Student: The target is a DUF1508 domain-containing protein from Flavobacteriaceae, possibly just one domain of it. Its sequence is: MIFLDKNEFGYTFKIQAESHESLLESKLFSTKEEANQLIEGLKNTSVTHFTFERKTNNNGEFLFNMKDATGNLIGTSQSYNSEAGMQNGIKNLKTILVTLKA

The starting antibody Fv, numbered sequentially along its heavy chain (HC) and light chain (LC), is: VH: EVQLLESGGGVVQPGGSLRLSCAASGFTFSNYQMNWVRQAPGRGLEWVSAITSVGDKTYYADSVKGRFTISRDNSKNTLYLQMNSLRAEDTAVYYCAKDSGDIENPLSPSYLDYWGQGTLVTVSS VL: DIVMTQSPLSLPVTPGEPASISCRSSQSEDLPYVIASVDWYLQKPGQSPQLLIYLVYNRASGVPDRFSGSGSGTDFTLKISRVEAEDVGVYYCMQSIEDPDTFGQGTRLEIK

Predicted complex (target, then binder):
Amino acid sequence: MIFLDKNEFGYTFKIQAESHESLLESKLFSTKEEANQLIEGLKNTSVTHFTFERKTNNNGEFLFNMKDATGNLIGTSQSYNSEAGMQNGIKNLKTILVTLKA
Amino acid sequence: EVQLLESGGGVVQPGGSLRLSCAASGFTFSNYQMNWVRQAPGRGLEWVSAITSVGDKTYYADSVKGRFTISRDNSKNTLYLQMNSLRAEDTAVYYCAKDSGDIENPLSPSYLDYWGQGTLVTVSS
Amino acid sequence: DIVMTQSPLSLPVTPGEPASISCRSSQSEDLPYVIASVDWYLQKPGQSPQLLIYLVYNRASGVPDRFSGSGSGTDFTLKISRVEAEDVGVYYCMQSIEDPDTFGQGTRLEIK
Repeated sequence: MIFLDKNEFGYTFKIQAESHESLLESKLFSTKEEANQLIEGLKNTSVTHFTFERKTNNNGEFLFNMKDATGNLIGTSQSYNSEAGMQNGIKNLKTILVTLKA
Repeated sequence: EVQLLESGGGVVQPGGSLRLSCAASGFTFSNYQMNWVRQAPGRGLEWVSAITSVGDKTYYADSVKGRFTISRDNSKNTLYLQMNSLRAEDTAVYYCAKDSGDIENPLSPSYLDYWGQGTLVTVSS
Repeated sequence: DIVMTQSPLSLPVTPGEPASISCRSSQSEDLPYVIASVDWYLQKPGQSPQLLIYLVYNRASGVPDRFSGSGSGTDFTLKISRVEAEDVGVYYCMQSIEDPDTFGQGTRLEIK
């Protein structure tokens, strides 16, 4: 499921599993319309057009950045305590992205 | 540990003015957006105004625009509401409420996590 | 302005029984997302409001697990699995996805 929220700085969306595990937290958008446009783009774009850039943070935890075909950041995953957990997060996110097209 | 204490309420005639204050403690005041929410006697809650953590933007309900001014002094950990041209419908308990969004985490979610005890404003002829 | 419509407005409940309060946003029903900026507040008799549920389903610190929240599109629900005497008060939903922030009308929960 995709959740849209607002804070002092703008809008973000989150993609969550049914367990409410966070799979992706979007970049910050200035307007709701910009966030909506990217959400609609997720429905209309093949998962193969996205890049999942694997990273580690300063605490040695694993995470990934999701990027579009031109290299622009879409969002960042939660931190995982293992590479296997991060890989499972990428799989789960891809599954959700495929189901959005229905 | 978070404490918000409103003051400055009282009885005033229509067309009068009051200035409300909210003294904050137990958190880094300058990191959080602040709000005023009011409740007329026997009625529900109405959001009134908000001010960003650094004070560069202010927001108002249509019912108070042009009459009320929200401000803050981060050096004194104090939130203010200047209320001018008061009307009978402004009679309410006014609550100070803290936003949860931390300026140091720009993706942090926003909700009203702590509320003061309120101060009563009565606009009466 | 977004209108948040609560139902019921008055909710008499026998202690130990469940309670359910709904809140509906006036926004379009065809959203590709759940509005996450929906929170629930409880105002007990003689007290100021307090946060109960934030972001649709997260319990605030110290809130018992008999309270739960859910949402689908523009429809939100607060449930109490077993009502206790200390749960009496007025429950408000609030949206903060569009300016200005708006509260529902409130639901007064009472022991019958």

Where is the site?

Tutor: It centers on the target's N-terminal strand and the following loop, Ile2 to Phe9, with neighboring strands and a helix. All structures and outcomes here are computed, and none is confirmed by experiment.

Student: What do LC Pro32Ile and Ser37His do in CDR-L1?

Tutor: Predicted binding is about unchanged. Ile32 loses proline's contact with target Ile39, while His37 trades a hydrogen bond to the target Lys6 backbone for backbone pairing with Leu4. The starting design remains the current lead.

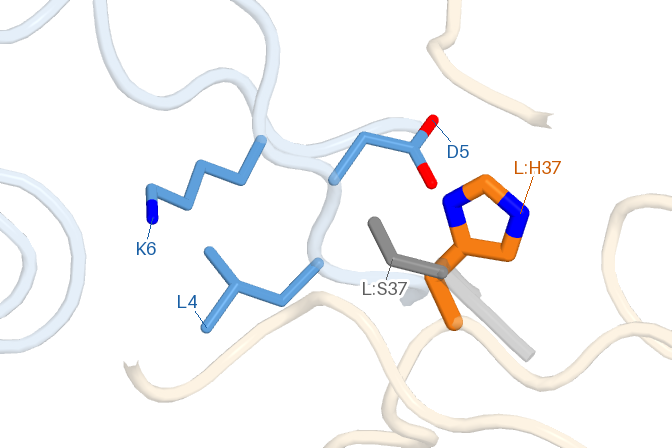
LC Ser37His near target Leu4, Asp5 and Lys6, with the old side chain gray, the new orange and target residues blue. Only one of the repeated predictions is pictured each time, with dashes for its possible hydrogen bonds; the text goes by what most predictions agree on, which may be fewer bonds.

Student: And LC Val34Ile with Asp99Ala?

Tutor: This variant is about as likely to bind, by the model, so the lead stays. Ile34 leaves target Ile2, Phe3 and Leu4 for Ile39. Ala99 loses the salt bridge to target Lys6, which may therefore be dispensable.

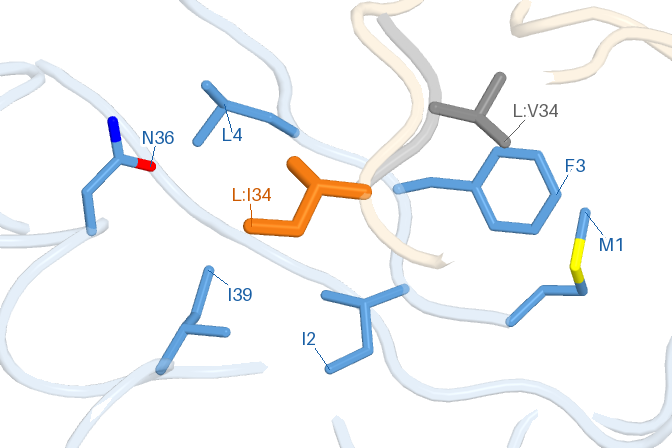
LC Val34Ile with target Ile2, Phe3, Leu4 and Ile39.

Student: What about HC Leu107Trp with LC Tyr57Glu?

Tutor: The pair is predicted to diminish binding. Leu107 rests against target Glu25 and Leu28, while Tyr57 lies on Phe3 and His20 and hydrogen-bonds to Gln16. Glutamate cannot replace that aromatic surface, but the variant's placement is too uncertain to assign blame.

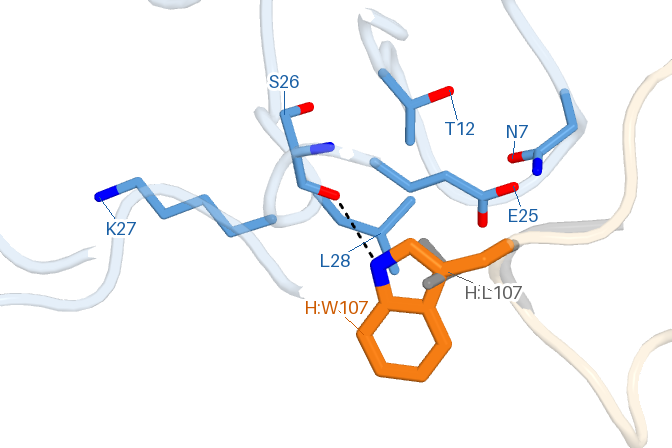
HC Leu107Trp near target Glu25 and Leu28.

Student: HC Pro106Arg with LC Tyr57Thr?

Tutor: That is far less likely to bind, by the model, and has no reliable pose. In the lead, Pro106 in CDR-H3 touches target Phe9 and bonds through its backbone to Asn7. Losing its rigid ring may matter, as may losing tyrosine's.

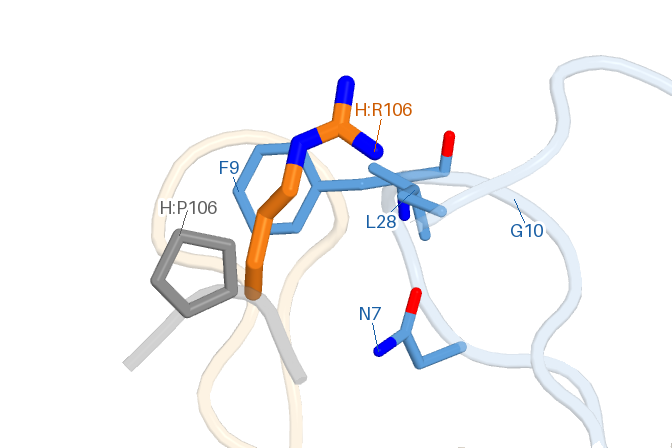
HC Pro106Arg, overlaid on the lead's pose, near target Asn7 and Phe9.

Student: Suppose HC Pro106Ile and Ser108Arg join LC Ile97Thr.

Tutor: They are predicted to diminish binding greatly. The HC substitutions alter two residues whose backbones hold target Asn7, and threonine offers less nonpolar surface where Ile97 meets target Leu4, Asp5 and Tyr11. The new contacts cannot be modelled confidently.

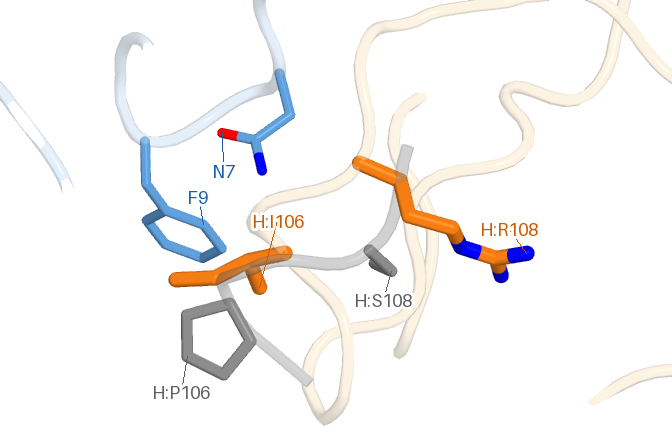
HC Pro106Ile and Ser108Arg, overlaid on the lead's pose, near target Asn7 and Phe9.

Student: How do HC Thr52Glu, HC Pro106Asp and LC Pro32Leu fare?

Tutor: The variant is much less likely to bind, by the model, and its pose is unsettled. Thr52 touches target Glu8, so glutamate there could be repelled. Every Pro106 replacement so far fares badly, though always alongside other substitutions.

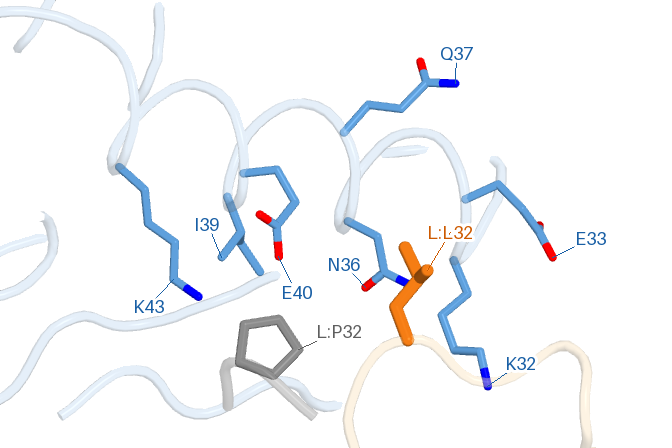
LC Pro32Leu, overlaid on the lead's pose, near target Asn36, Ile39 and Glu40.

Student: What about HC Thr52Ser with Ser110Asn?

Tutor: Predicted binding hardly moves, and the lead stands. Ser52 only grazes target Glu8, and HC Ser53 loses a hydrogen bond to it. Asn110 stays against target Asn7 and adds a bond to the Glu8 backbone, perhaps compensating.

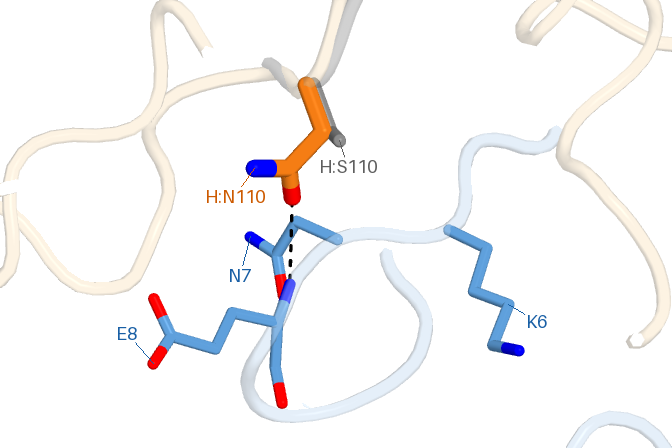
HC Ser110Asn with target Lys6, Asn7 and Glu8.

Student: And HC Ser110Arg with LC Ser37Thr and Ile97Pro?

Tutor: Together they are predicted to diminish binding. Pro97 keeps target Leu4 but loses Asp5 and the backbone bond to Tyr11; proline has no amide hydrogen to donate. Thr37 bonds to target Leu4 and Asp5, while Arg110 presses on Lys6, a possible charge conflict.

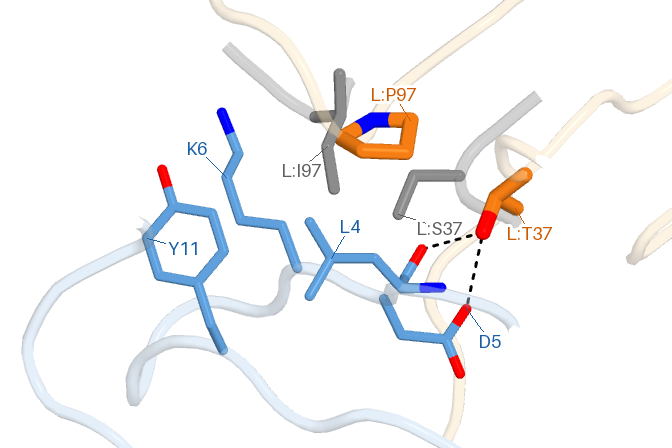
LC Ile97Pro and Ser37Thr with target Leu4, Asp5, Lys6 and Tyr11.

Student: HC Gln33Asn and Ser53Asn, plus LC Val34Met?

Tutor: By the model, this variant is far less likely to bind, and it finds no dependable placement. Ser53's hydrogen bonds to target Glu8 or Val34's pairing with the target strand could be disrupted. Gln33 only brushes Glu8 in the lead.

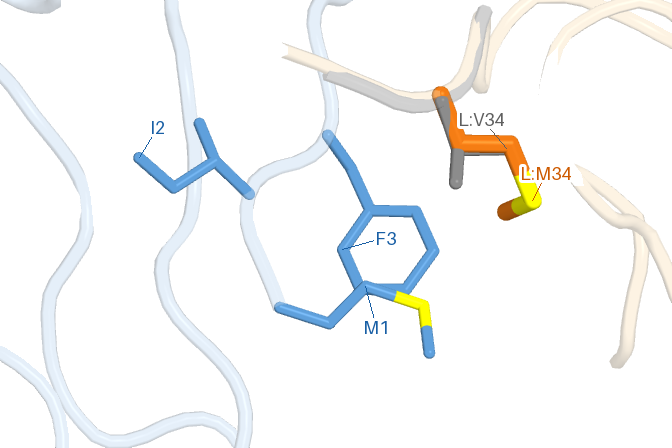
LC Val34Met near target Met1, Ile2 and Phe3.

Student: What comes of HC Tyr32His with Ser108Ile?

Tutor: They are predicted to boost binding, making this the current lead. His32 comes faintly into contact with target Glu8, and Ile108 retains the backbone bond to Asn7. HC Gln33, Pro109 and Ser110 gain contacts with target Glu8, Asp5 and Lys6 respectively, suggesting the loops settle better.

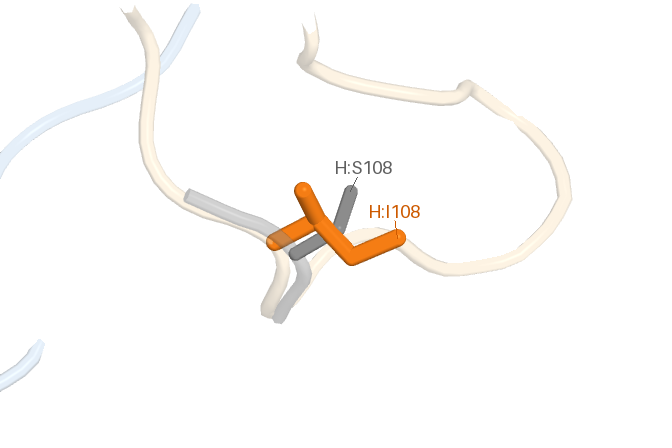
Close-up of HC Ser108Ile.

Student: On that background, HC Ile103Ala with LC Glu98Asp?

Tutor: The variant is more likely to bind, by the model, and becomes the current lead. Ala103 still touches target Phe9, and Asp98 keeps the salt bridge to target Lys32. Shorter side chains suffice, but these contacts do not explain the gain.

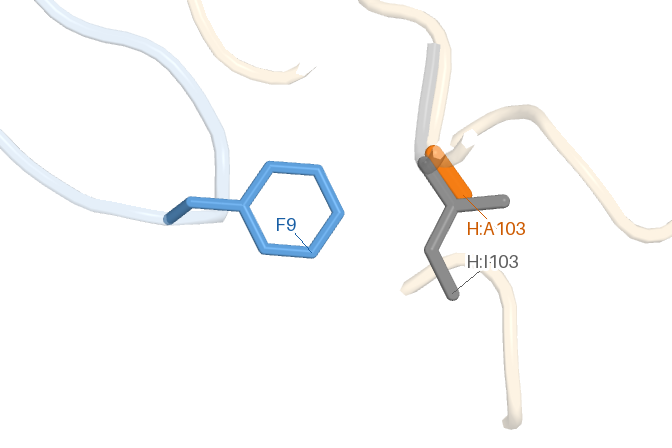
HC Ile103Ala beside target Phe9.

Student: What about HC Ser53Tyr, Ile108Thr and Ser110Tyr?

Tutor: These are predicted to diminish binding sharply. Tyr53 leans on target Glu8 without serine's hydrogen bonds, Thr108 loses the bond to Asn7, and HC Gln33 and Thr52 release Glu8. Tyr110 adds contacts along target Lys6 to Glu8, but two rings may crowd this loop.

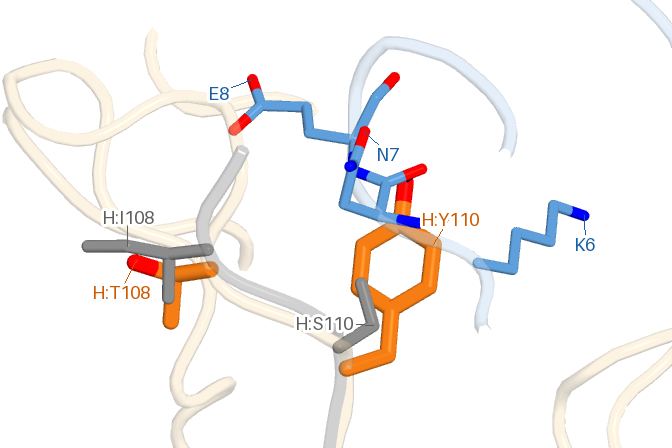
HC Ser110Tyr and Ile108Thr with target Lys6, Asn7 and Glu8.

Student: And HC Ile108Ser and Pro109Asp with LC Leu31Ser?

Tutor: This combination is predicted to boost binding and becomes the current lead. Where proline touches target Asp5, Asp109 forms a salt bridge with Lys14, plausibly outweighing repulsion from Asp5. The restored Ser108 still bonds to target Asn7. Ser31 makes no lasting contact, though nearby LC Tyr33 gains backbone pairing with target Ile2 and packing against Leu100.

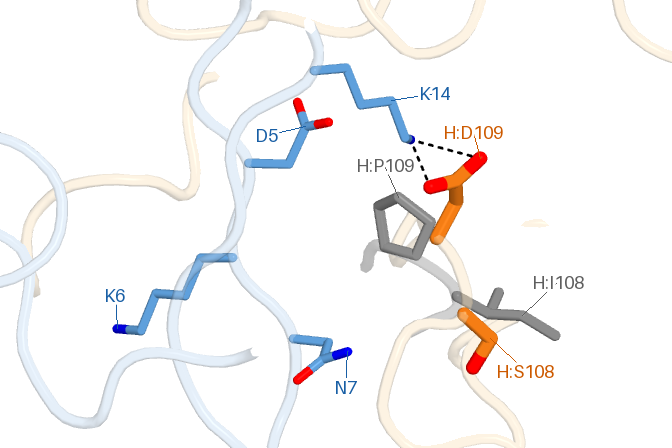
HC Pro109Asp and Ile108Ser with target Asp5, Asn7 and Lys14.

Student: How about LC Val34Asn with Ser96Glu?

Tutor: Binding becomes far less likely, by the model. In the current lead, Val34 sits against target Ile39. Polar asparagine gives that up, and LC Tyr33 and Ile35 lose their pairing with target Ile2, suggesting a loosened loop. Position 96 only skims target Lys6 either way.

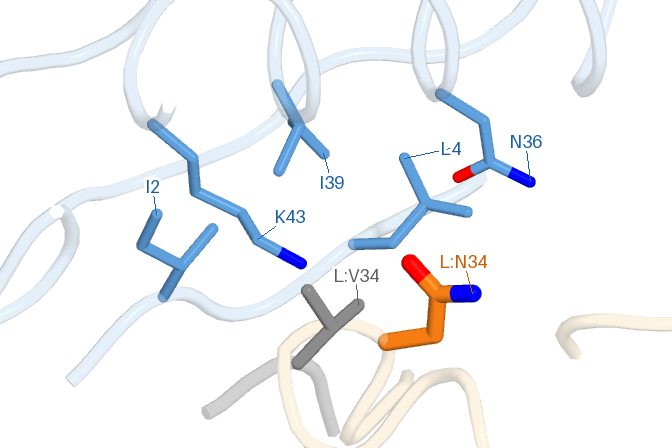
LC Val34Asn with target Ile2, Leu4 and Ile39.

Student: HC Asn31Lys with LC Ser37Phe?

Tutor: The pair is predicted to diminish binding. Phe37 keeps backbone pairing with target Leu4 and meets Phe3, Asp5 and Lys14, but loses serine's other bonds to Leu4 and Asp5. LC Leu55 and Val56 also lose contacts, perhaps through crowding. Lys31, like asparagine, scarcely reaches target Glu8.

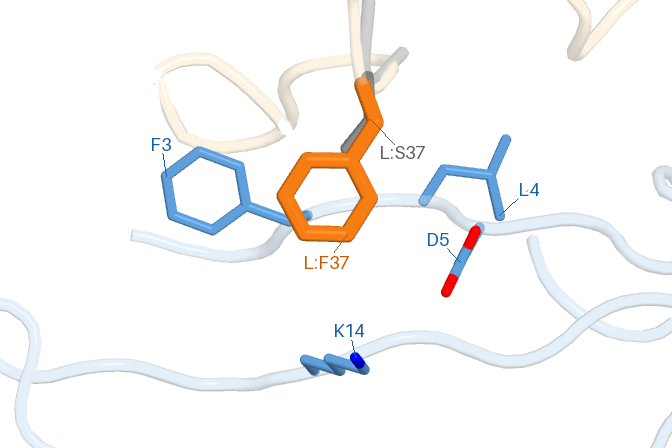
LC Ser37Phe with target Phe3, Leu4, Asp5 and Lys14.

Student: What do HC Leu107Ala and Ser110Asn do?

Tutor: They make the design much less likely to bind, by the model. Alanine loses leucine's packing on target Leu28, while Asn110 keeps Asn7 and adds Lys6. Since Ser110Asn is tolerated in an earlier variant, the lost hydrophobic contact is the likelier cause.

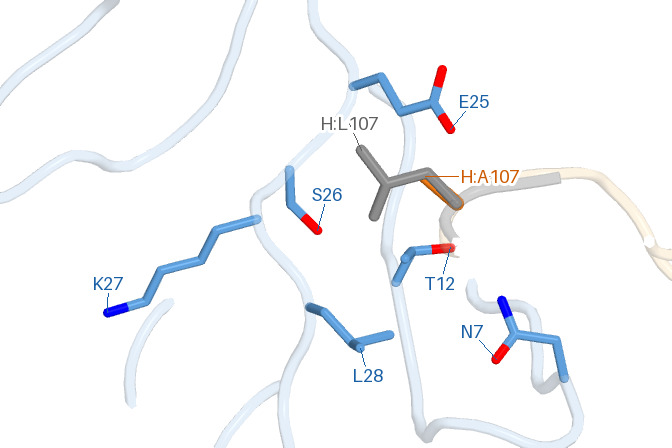
HC Leu107Ala near target Asn7, Glu25 and Leu28.

Student: And HC Leu107Tyr with LC Glu29Asp and Ala36Ser?

Tutor: That variant is predicted to diminish binding. Tyr107 keeps target Leu28 and adds Lys27, Asp29 stays clear of the target, and Ser36, like alanine, only grazes Leu4. The ring may fit less well than leucine, but the contacts show no clear cause.

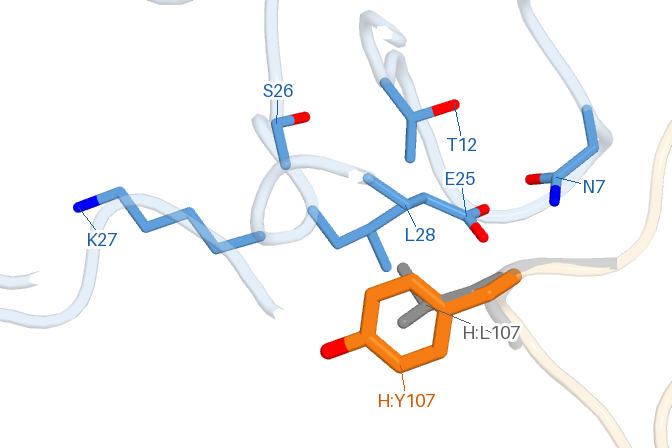
HC Leu107Tyr near target Lys27 and Leu28.

Student: Which design is best overall?

Tutor: The current lead, which is far more likely to bind than the start, by the model, and has a confidently predicted interface. It carries HC Tyr32His, Ile103Ala and Pro109Asp, with LC Leu31Ser and Glu98Asp: VH: EVQLLESGGGVVQPGGSLRLSCAASGFTFSNHQMNWVRQAPGRGLEWVSAITSVGDKTYYADSVKGRFTISRDNSKNTLYLQMNSLRAEDTAVYYCAKDSGDAENPLSDSYLDYWGQGTLVTVSS VL: DIVMTQSPLSLPVTPGEPASISCRSSQSEDSPYVIASVDWYLQKPGQSPQLLIYLVYNRASGVPDRFSGSGSGTDFTLKISRVEAEDVGVYYCMQSIDDPDTFGQGTRLEIK

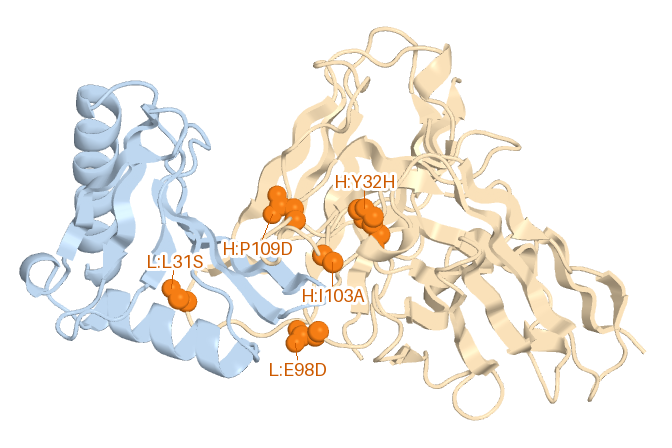
The final complex, target pale blue and binder pale orange, with side chains that differ from the start as orange spheres.

Student: So what does this target want from a binder?

Tutor: The predictions favor backbone pairing of LC Tyr33, Ile35 and Ser37 with target Ile2 and Leu4, supported by a nonpolar LC residue 34 against Ile39. They favor an aromatic LC Tyr57 on target Phe3, and aliphatic LC Ile97 and HC Leu107 on target Leu4 and Leu28. Around target Asn7 to Phe9, they favor HC Pro106 and a small hydrogen-bonding HC Ser53. Acidic HC Asp109 and LC Asp98 suit target Lys14 and Lys32.

They disfavor replacing HC Pro106 or Leu107, bulky rings at HC 53 or LC 37, and a polar LC 34. Because substitutions always come in groups here, each preference is an inference.